User: What surface does this nanobody cover on its target, a carboxymuconolactone decarboxylase-like domain-containing protein from Pseudomonadota?

The target sequence is MEHNERMKRGFEVLKKMGRQDTMLNQKVLYPDVYDLSVGFLFGEIWTRPHLTLRERELITLAANIATARPNGTHSHYRSAKHIGITKEEIMEVIIHVGMYAGWPALAHAVLQYTEVLEEDAAKERSKKKTTRGSRKTK

The starting nanobody is EVQLVESGGGLVQAGGSLRLSCAASGSSVSTSSMGWYRQAPGKQRVVVASITSGGIIGYSNSVKGRFTISRDNAKNTVYLQMNSLKPEDTAVYYCWLYSFRDNNYWGQGTQVTVSS

This is the structural model for those sequences.
Amino acid sequence: MEHNERMKRGFEVLKKMGRQDTMLNQKVLYPDVYDLSVGFLFGEIWTRPHLTLRERELITLAANIATARPNGTHSHYRSAKHIGITKEEIMEVIIHVGMYAGWPALAHAVLQYTEVLEEDAAKERSKKKTTRGSRKTK
Amino acid sequence: EVQLVESGGGLVQAGGSLRLSCAASGSSVSTSSMGWYRQAPGKQRVVVASITSGGIIGYSNSVKGRFTISRDNAKNTVYLQMNSLKPEDTAVYYCWLYSFRDNNYWGQGTQVTVSS
């Protein structure tokens, strides 16, 4: 696949995930990682047939939860929500993976997901204060 | 709550200089990746410069050698020194903060206009 074509496909996937602005800093810091991340991971792997975007996001969450990743999972909890995966569905992934990966992996995932929920709620409160009269979503 | 406030934009002739400032609150610039993005009319927002919490710096090819990103941890502020400005540098410049929890925060933007 041509470099420009896979980069374009990667940006479209990231846009669907609500992440269109997040990967751009790697371009100036770590250009090889940027190319692999946007072009290969999101442009080629995430666009392969037989699995939907939703199925790939659930699998990615499961892999991160099972391995108790200290980084990288927060963004996928947010992109999961952006593409329509509900809080209830995310909790079912955490529970299910925990039965096979162990209770500590489950507990770690709950803590990480709570951090996402709390930070996003705080961000929404800050927006509502600056726009006056908006209700808090906490 | 994380808030970012840009200042220092304005109108300048080609070849001139400006210094942008971004004051952060609700998060420390010393523990976050920060940067400057710009958006020209009708174009997508693109990265200009970034600095990691540990001080690793990157620049886009279009600004290397002309722009310098720096930070002052005591003032919780990130700067963009823009020298040798060109009309193609005309854009709204946004301060950006990336938390270690993968969240992004943006300022409201400051206009930079470079006249020929």

Reply: It covers a mostly helical surface. The binder's framework and CDR2 face target residues D21 to Y30, while CDR3 reaches H74, S75, R78 and the helix spanning E115 to K123. Numbering is sequential along each chain, with no antibody scheme. Every structure and binding outcome here comes from a model's predictions, not from measurement.

User: Each binder mutant is compared with the incumbent, the best design so far. How does G58D+S99D change affinity?

Reply: It probably lowers it sharply, and the model cannot place the mutant reliably. G58 in CDR2 grazes target V28 and L29, while S99 in CDR3 hydrogen-bonds to target E119. Aspartate could crowd the first site or repel the second.

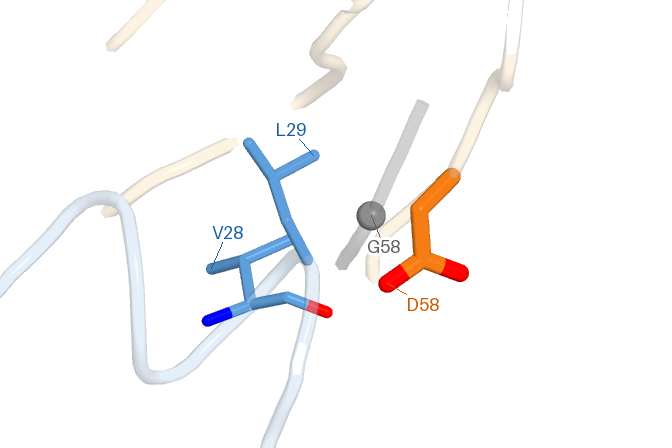
G58D near target V28 and L29, with the old side chain gray, the new one orange and target residues blue. Here and below, any dashes link polar atoms that lie close in one sampled model; the description keeps to bonds found in a majority of the models.

User: What does S50Y+N104R do to the strength of the complex?

Reply: It is predicted to weaken it greatly, leaving no dependable binding mode. S50 in CDR2 rests against target L29, and N104 in CDR3 touches target T22 and hydrogen-bonds through its backbone to K123. Both replacements are bulkier, and either could be responsible.

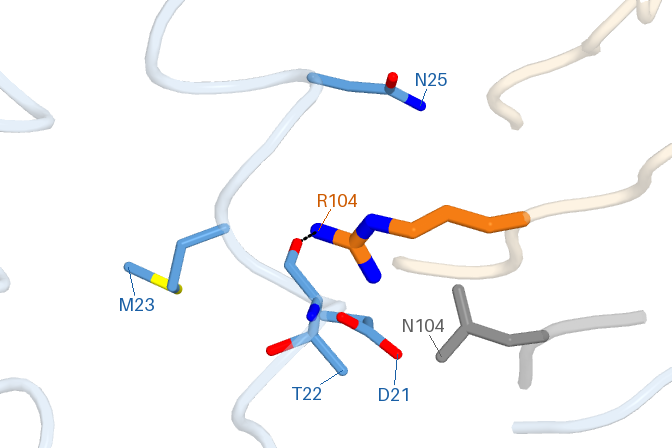
N104R with target D21, T22, M23 and N25.

User: With G58K as the only difference, would binding remain the same?

Reply: No, predicted binding falls steeply, and the placement is uncertain. Since either charge at 58 accompanies a loss, I suspect there is little room beside target V28 and L29.

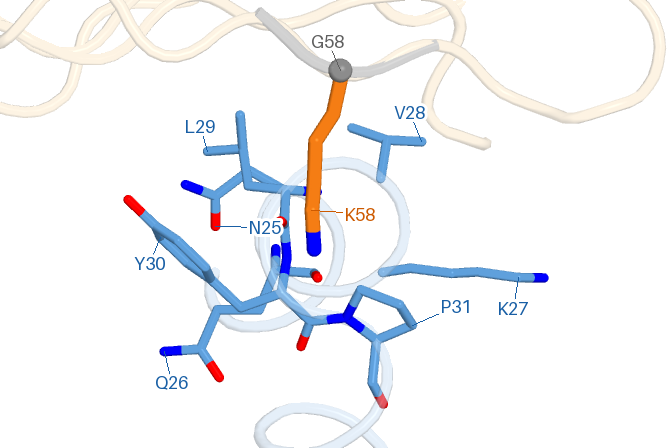
G58K laid onto the earlier design's pose, beside target N25 through P31.

User: How does I56R in CDR2 affect affinity?

Reply: It probably raises it, and this mutant becomes the incumbent. Isoleucine only brushes target L29 and Y30. Arginine lies against both and hydrogen-bonds to the L29 backbone, plausibly because it combines reach with a donor tip. Binder Y98 also gains contact with target T22.

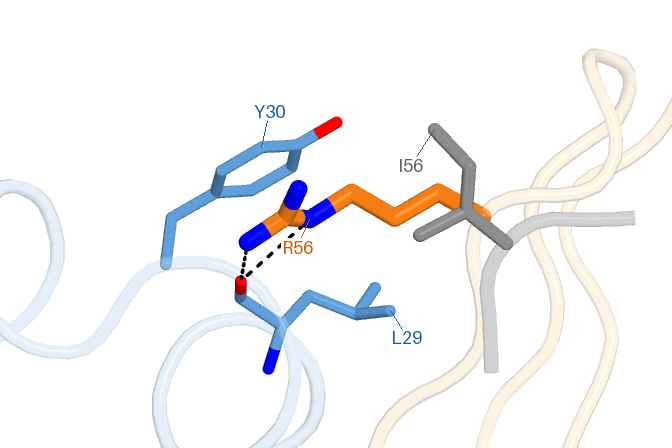
I56R with target L29 and Y30.

User: What does S99R+N104Q do to the complex?

Reply: The model expects a weaker one. S99 skims target E119 in the incumbent, whereas R99 finds no stable partner despite its complementary charge. Q104 still touches target T22 but loses the backbone bond to K123, and binder N103 loses its bond to target D120.

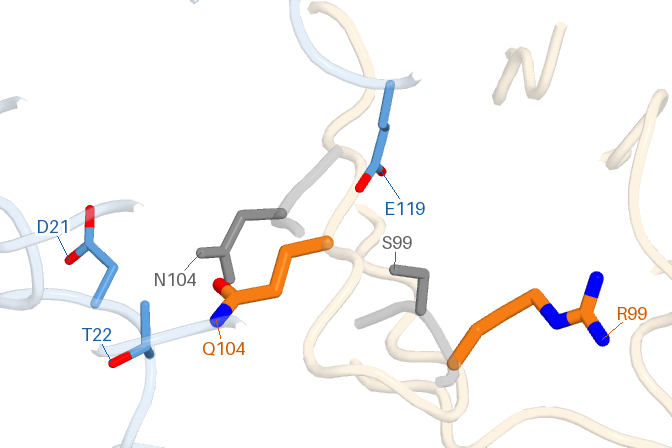
S99R+N104Q with target D21, T22 and E119.

User: Would binding stay the same with just S33L, in CDR1?

Reply: No, it is predicted to increase, so S33L joins I56R in the incumbent. Serine makes no lasting contact, while leucine reaches target N25, perhaps filling a gap. Binder S50 also gains a hydrogen bond to N25.

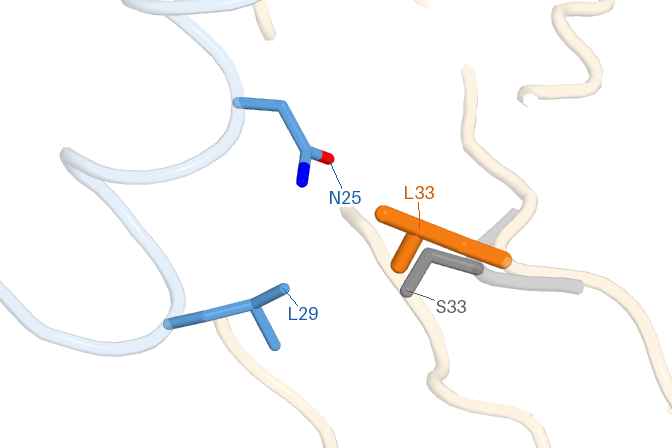
S33L with target N25 and L29.

User: How does N103K in CDR3 change affinity?

Reply: It probably lowers it. Asparagine sits against target R78 and E119 and hydrogen-bonds to D120 and K123, but lysine keeps only the E119 contact. An amide both donates and accepts hydrogen bonds, which likely suits these mixed charges better.

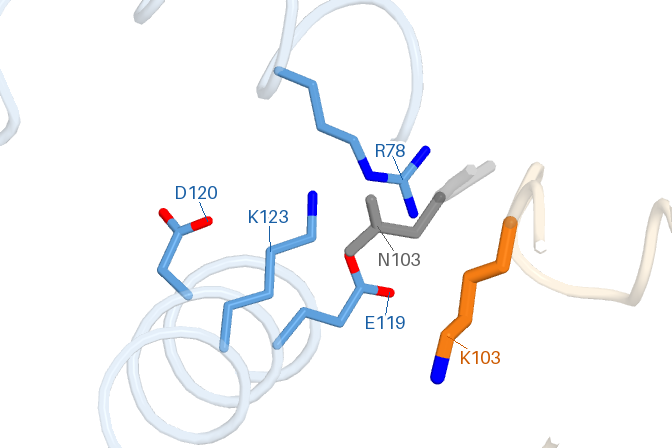
N103K with target R78, E119, D120 and K123.

User: What does N104R+Y105H, both in CDR3, do to binding strength?

Reply: It weakens it greatly in the prediction. R104 touches target T22 but gives up the backbone bond to K123. Y105 hydrogen-bonds to target E119 and leans on K123, while the smaller histidine merely grazes K123. Their separate effects are unresolved.

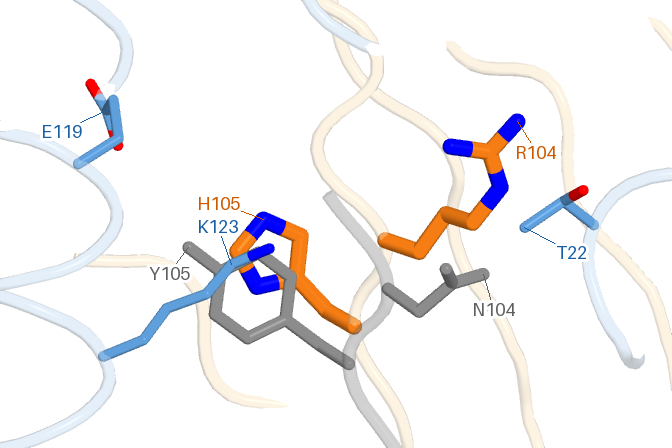
N104R+Y105H with target T22, E119 and K123.

User: If R56I were the only change, would binding hold steady?

Reply: No, it is expected to decrease. Restoring isoleucine removes the bond to the target L29 backbone and loosens contact with L29 and Y30. Binder L33 and S50 also lose target N25, so arginine may steady the neighbouring interface.

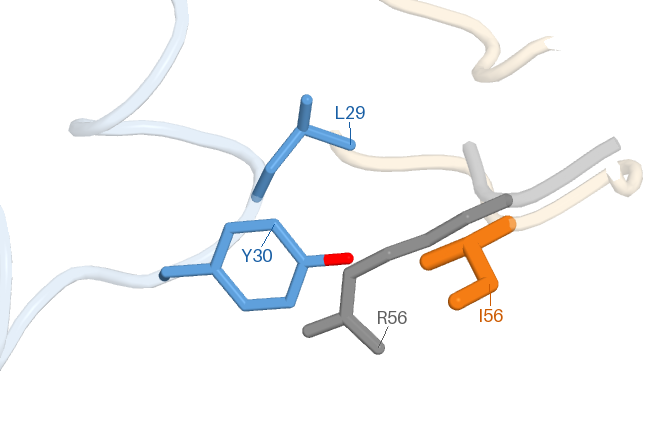
R56I with target L29 and Y30.

User: How does S50Y+Y105T alter affinity?

Reply: It probably lowers it drastically, with no trustworthy placement. The edits replace a serine that bonds to target N25 beside L29, and a tyrosine that engages target E119 and K123. Crowding at 50 and lost reach at 105 are both plausible.

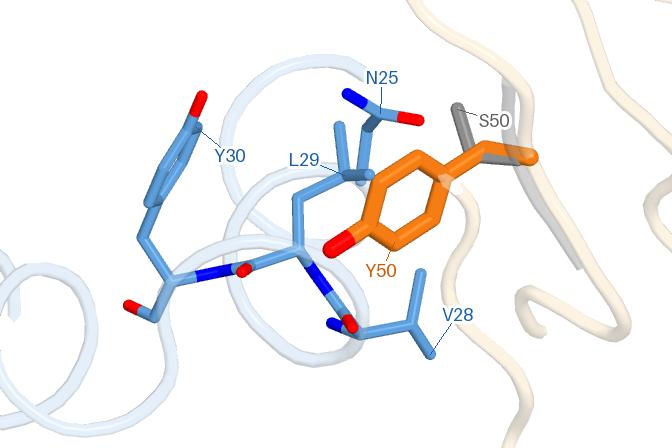
S50Y laid onto the earlier design's pose, with target N25, V28, L29 and Y30.

User: What does F100R+R101H in CDR3 do to the complex?

Reply: It is predicted to strengthen it, and both edits enter the incumbent. Neither residue at 100 holds a steady contact. H101 keeps arginine's contacts with target H74, E115 and E119 and its backbone bond to R78, but trades a salt bridge with E115 for a hydrogen bond to E119. Binder L33 and S50 lose target N25, so the contacts do not clearly explain the gain, and neither edit can take sole credit.

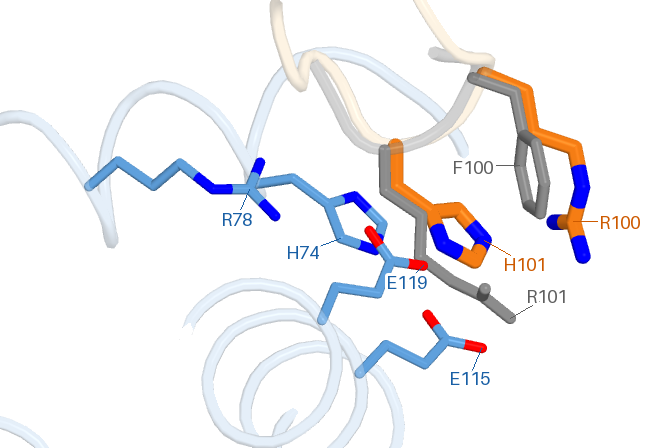
F100R+R101H with target H74, R78, E115 and E119.

User: Would T52W alone, in CDR2, leave binding the same?

Reply: No, predicted binding drops sharply. Threonine nestles against target L29, whereas tryptophan hardly reaches it despite its size. The large ring probably fits this spot poorly.

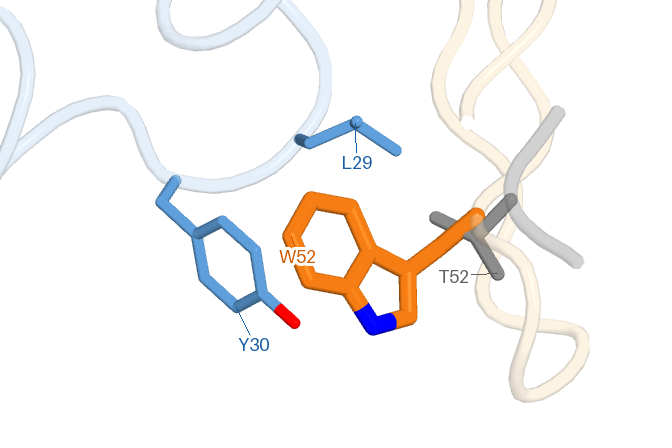
T52W with target L29 and Y30.

User: How does D102S in CDR3 change affinity?

Reply: It probably leaves it about unchanged, so the incumbent stays. Both residues touch target H74 and S75. The bond to the S75 backbone goes, and one from the binder backbone to target R78 appears. The negative charge seems dispensable.

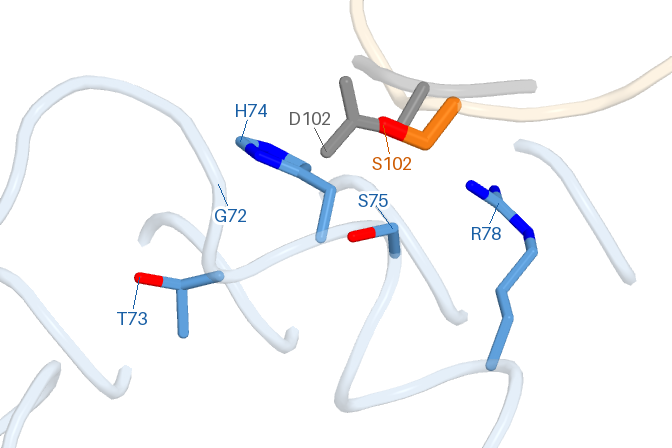
D102S with target G72, T73, H74, S75 and R78.

User: What does S50L do to the strength of the complex?

Reply: It weakens it, according to the model. Leucine touches target N25 and V28 as well as serine's partner L29, so added contact is not necessarily beneficial. As with tyrosine, bulk may be the difficulty.

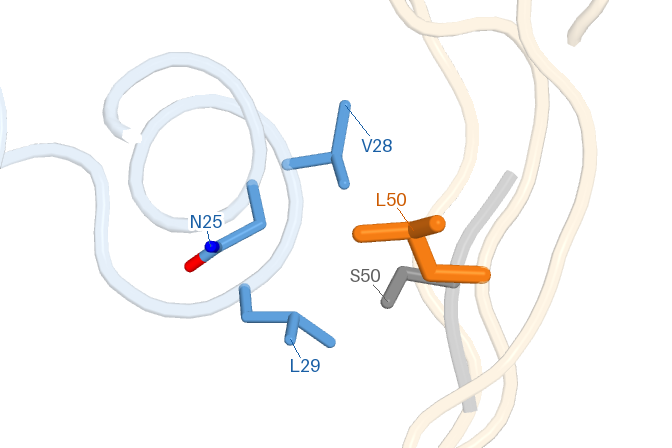
S50L with target N25, V28 and L29.

User: With G58V+R100S as the only difference, would binding remain the same?

Reply: No, a large decrease is predicted. Valine, like glycine, only skims target V28 and L29, and S100 just brushes target N71. Binder framework residues Y37 and V47 lose contact with target L24. That fits a displacement caused by bulk at 58, though R100S may contribute.

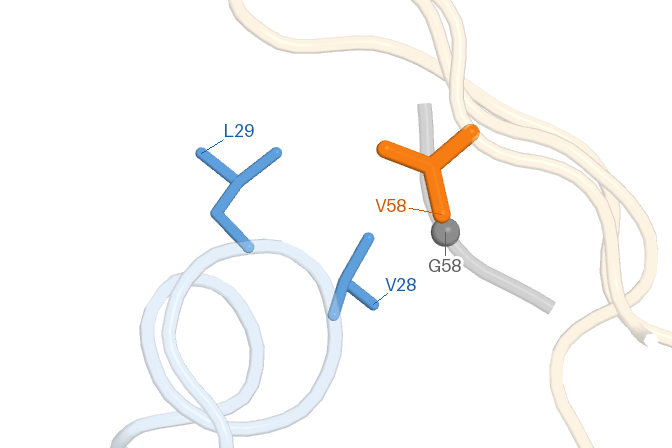
G58V with target V28 and L29.

User: How does Y105R affect affinity?

Reply: It probably lowers it. Tyrosine lies against target K123, whereas arginine makes no stable contact, and binder D102 and N103 lose contact with target H74 and R78, respectively. A ring likely suits the lysine's hydrocarbon stem better than another positive charge does.

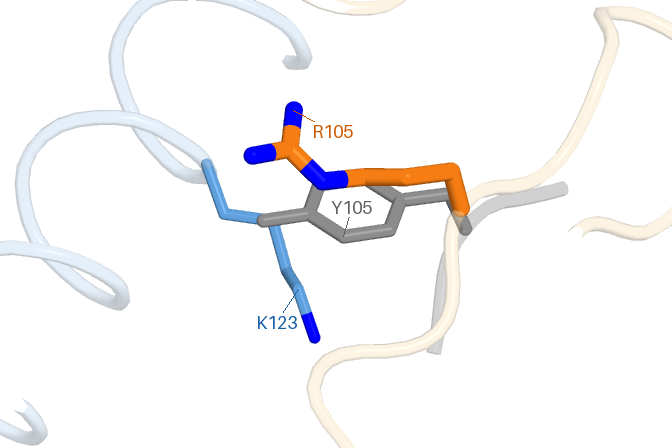
Y105R with target K123.

User: What does S50G do to the complex?

Reply: Nothing notable is predicted, and the incumbent stays. Glycine only grazes target V28 and L29, giving up serine's closer contact with L29. Alongside the leucine result, this suggests that smallness matters more than the hydroxyl.

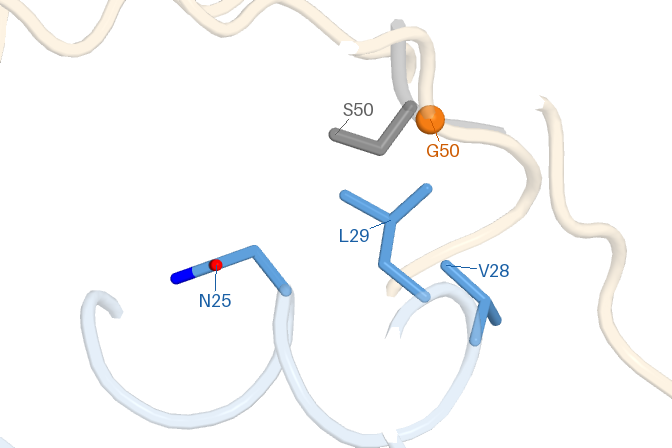
S50G with target N25, V28 and L29.

User: Which design comes out best overall?

Reply: The one carrying S33L+I56R+F100R+R101H. It is predicted to bind far better than the start, with moderate confidence in the modelled interface.

Its sequence is EVQLVESGGGLVQAGGSLRLSCAASGSSVSTSLMGWYRQAPGKQRVVVASITSGGRIGYSNSVKGRFTISRDNAKNTVYLQMNSLKPEDTAVYYCWLYSRHDNNYWGQGTQVTVSS

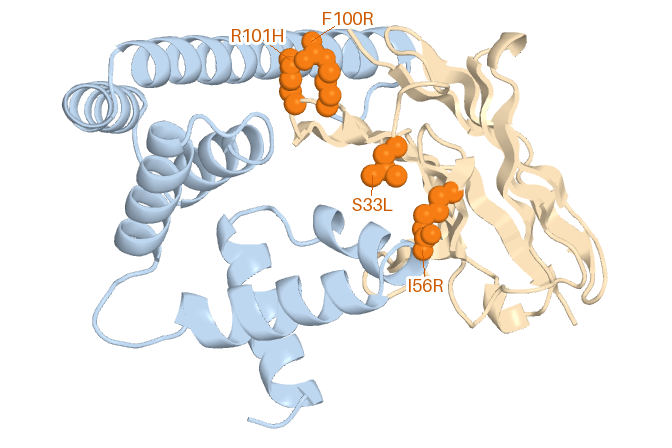
The whole final complex, with the target pale blue, the binder pale orange and side chains that differ from the start as orange spheres.

User: What does this target want from a binder?

Reply: Around target L29, the predictions favor a long hydrogen-bond donor at binder position 56, with compact neighbours: glycine at 58, serine or glycine at 50 and threonine at 52. Leucine at 33 is favored too, although its contact with target N25 does not persist. Binder Y37, R45, V47, W96 and W106 cover target D21 to V28, but no edit tests them.

On the charged side, the predictions favor binder H101 together with R100, aspartate or serine at 102, an amide at 103 to bridge target D120 and K123, and tyrosine at 105 against K123. S99 and N104 look worth keeping, though they change only in paired edits. The things to avoid are extra bulk at 50, 52 and 58, and a positive charge at 103 or 105.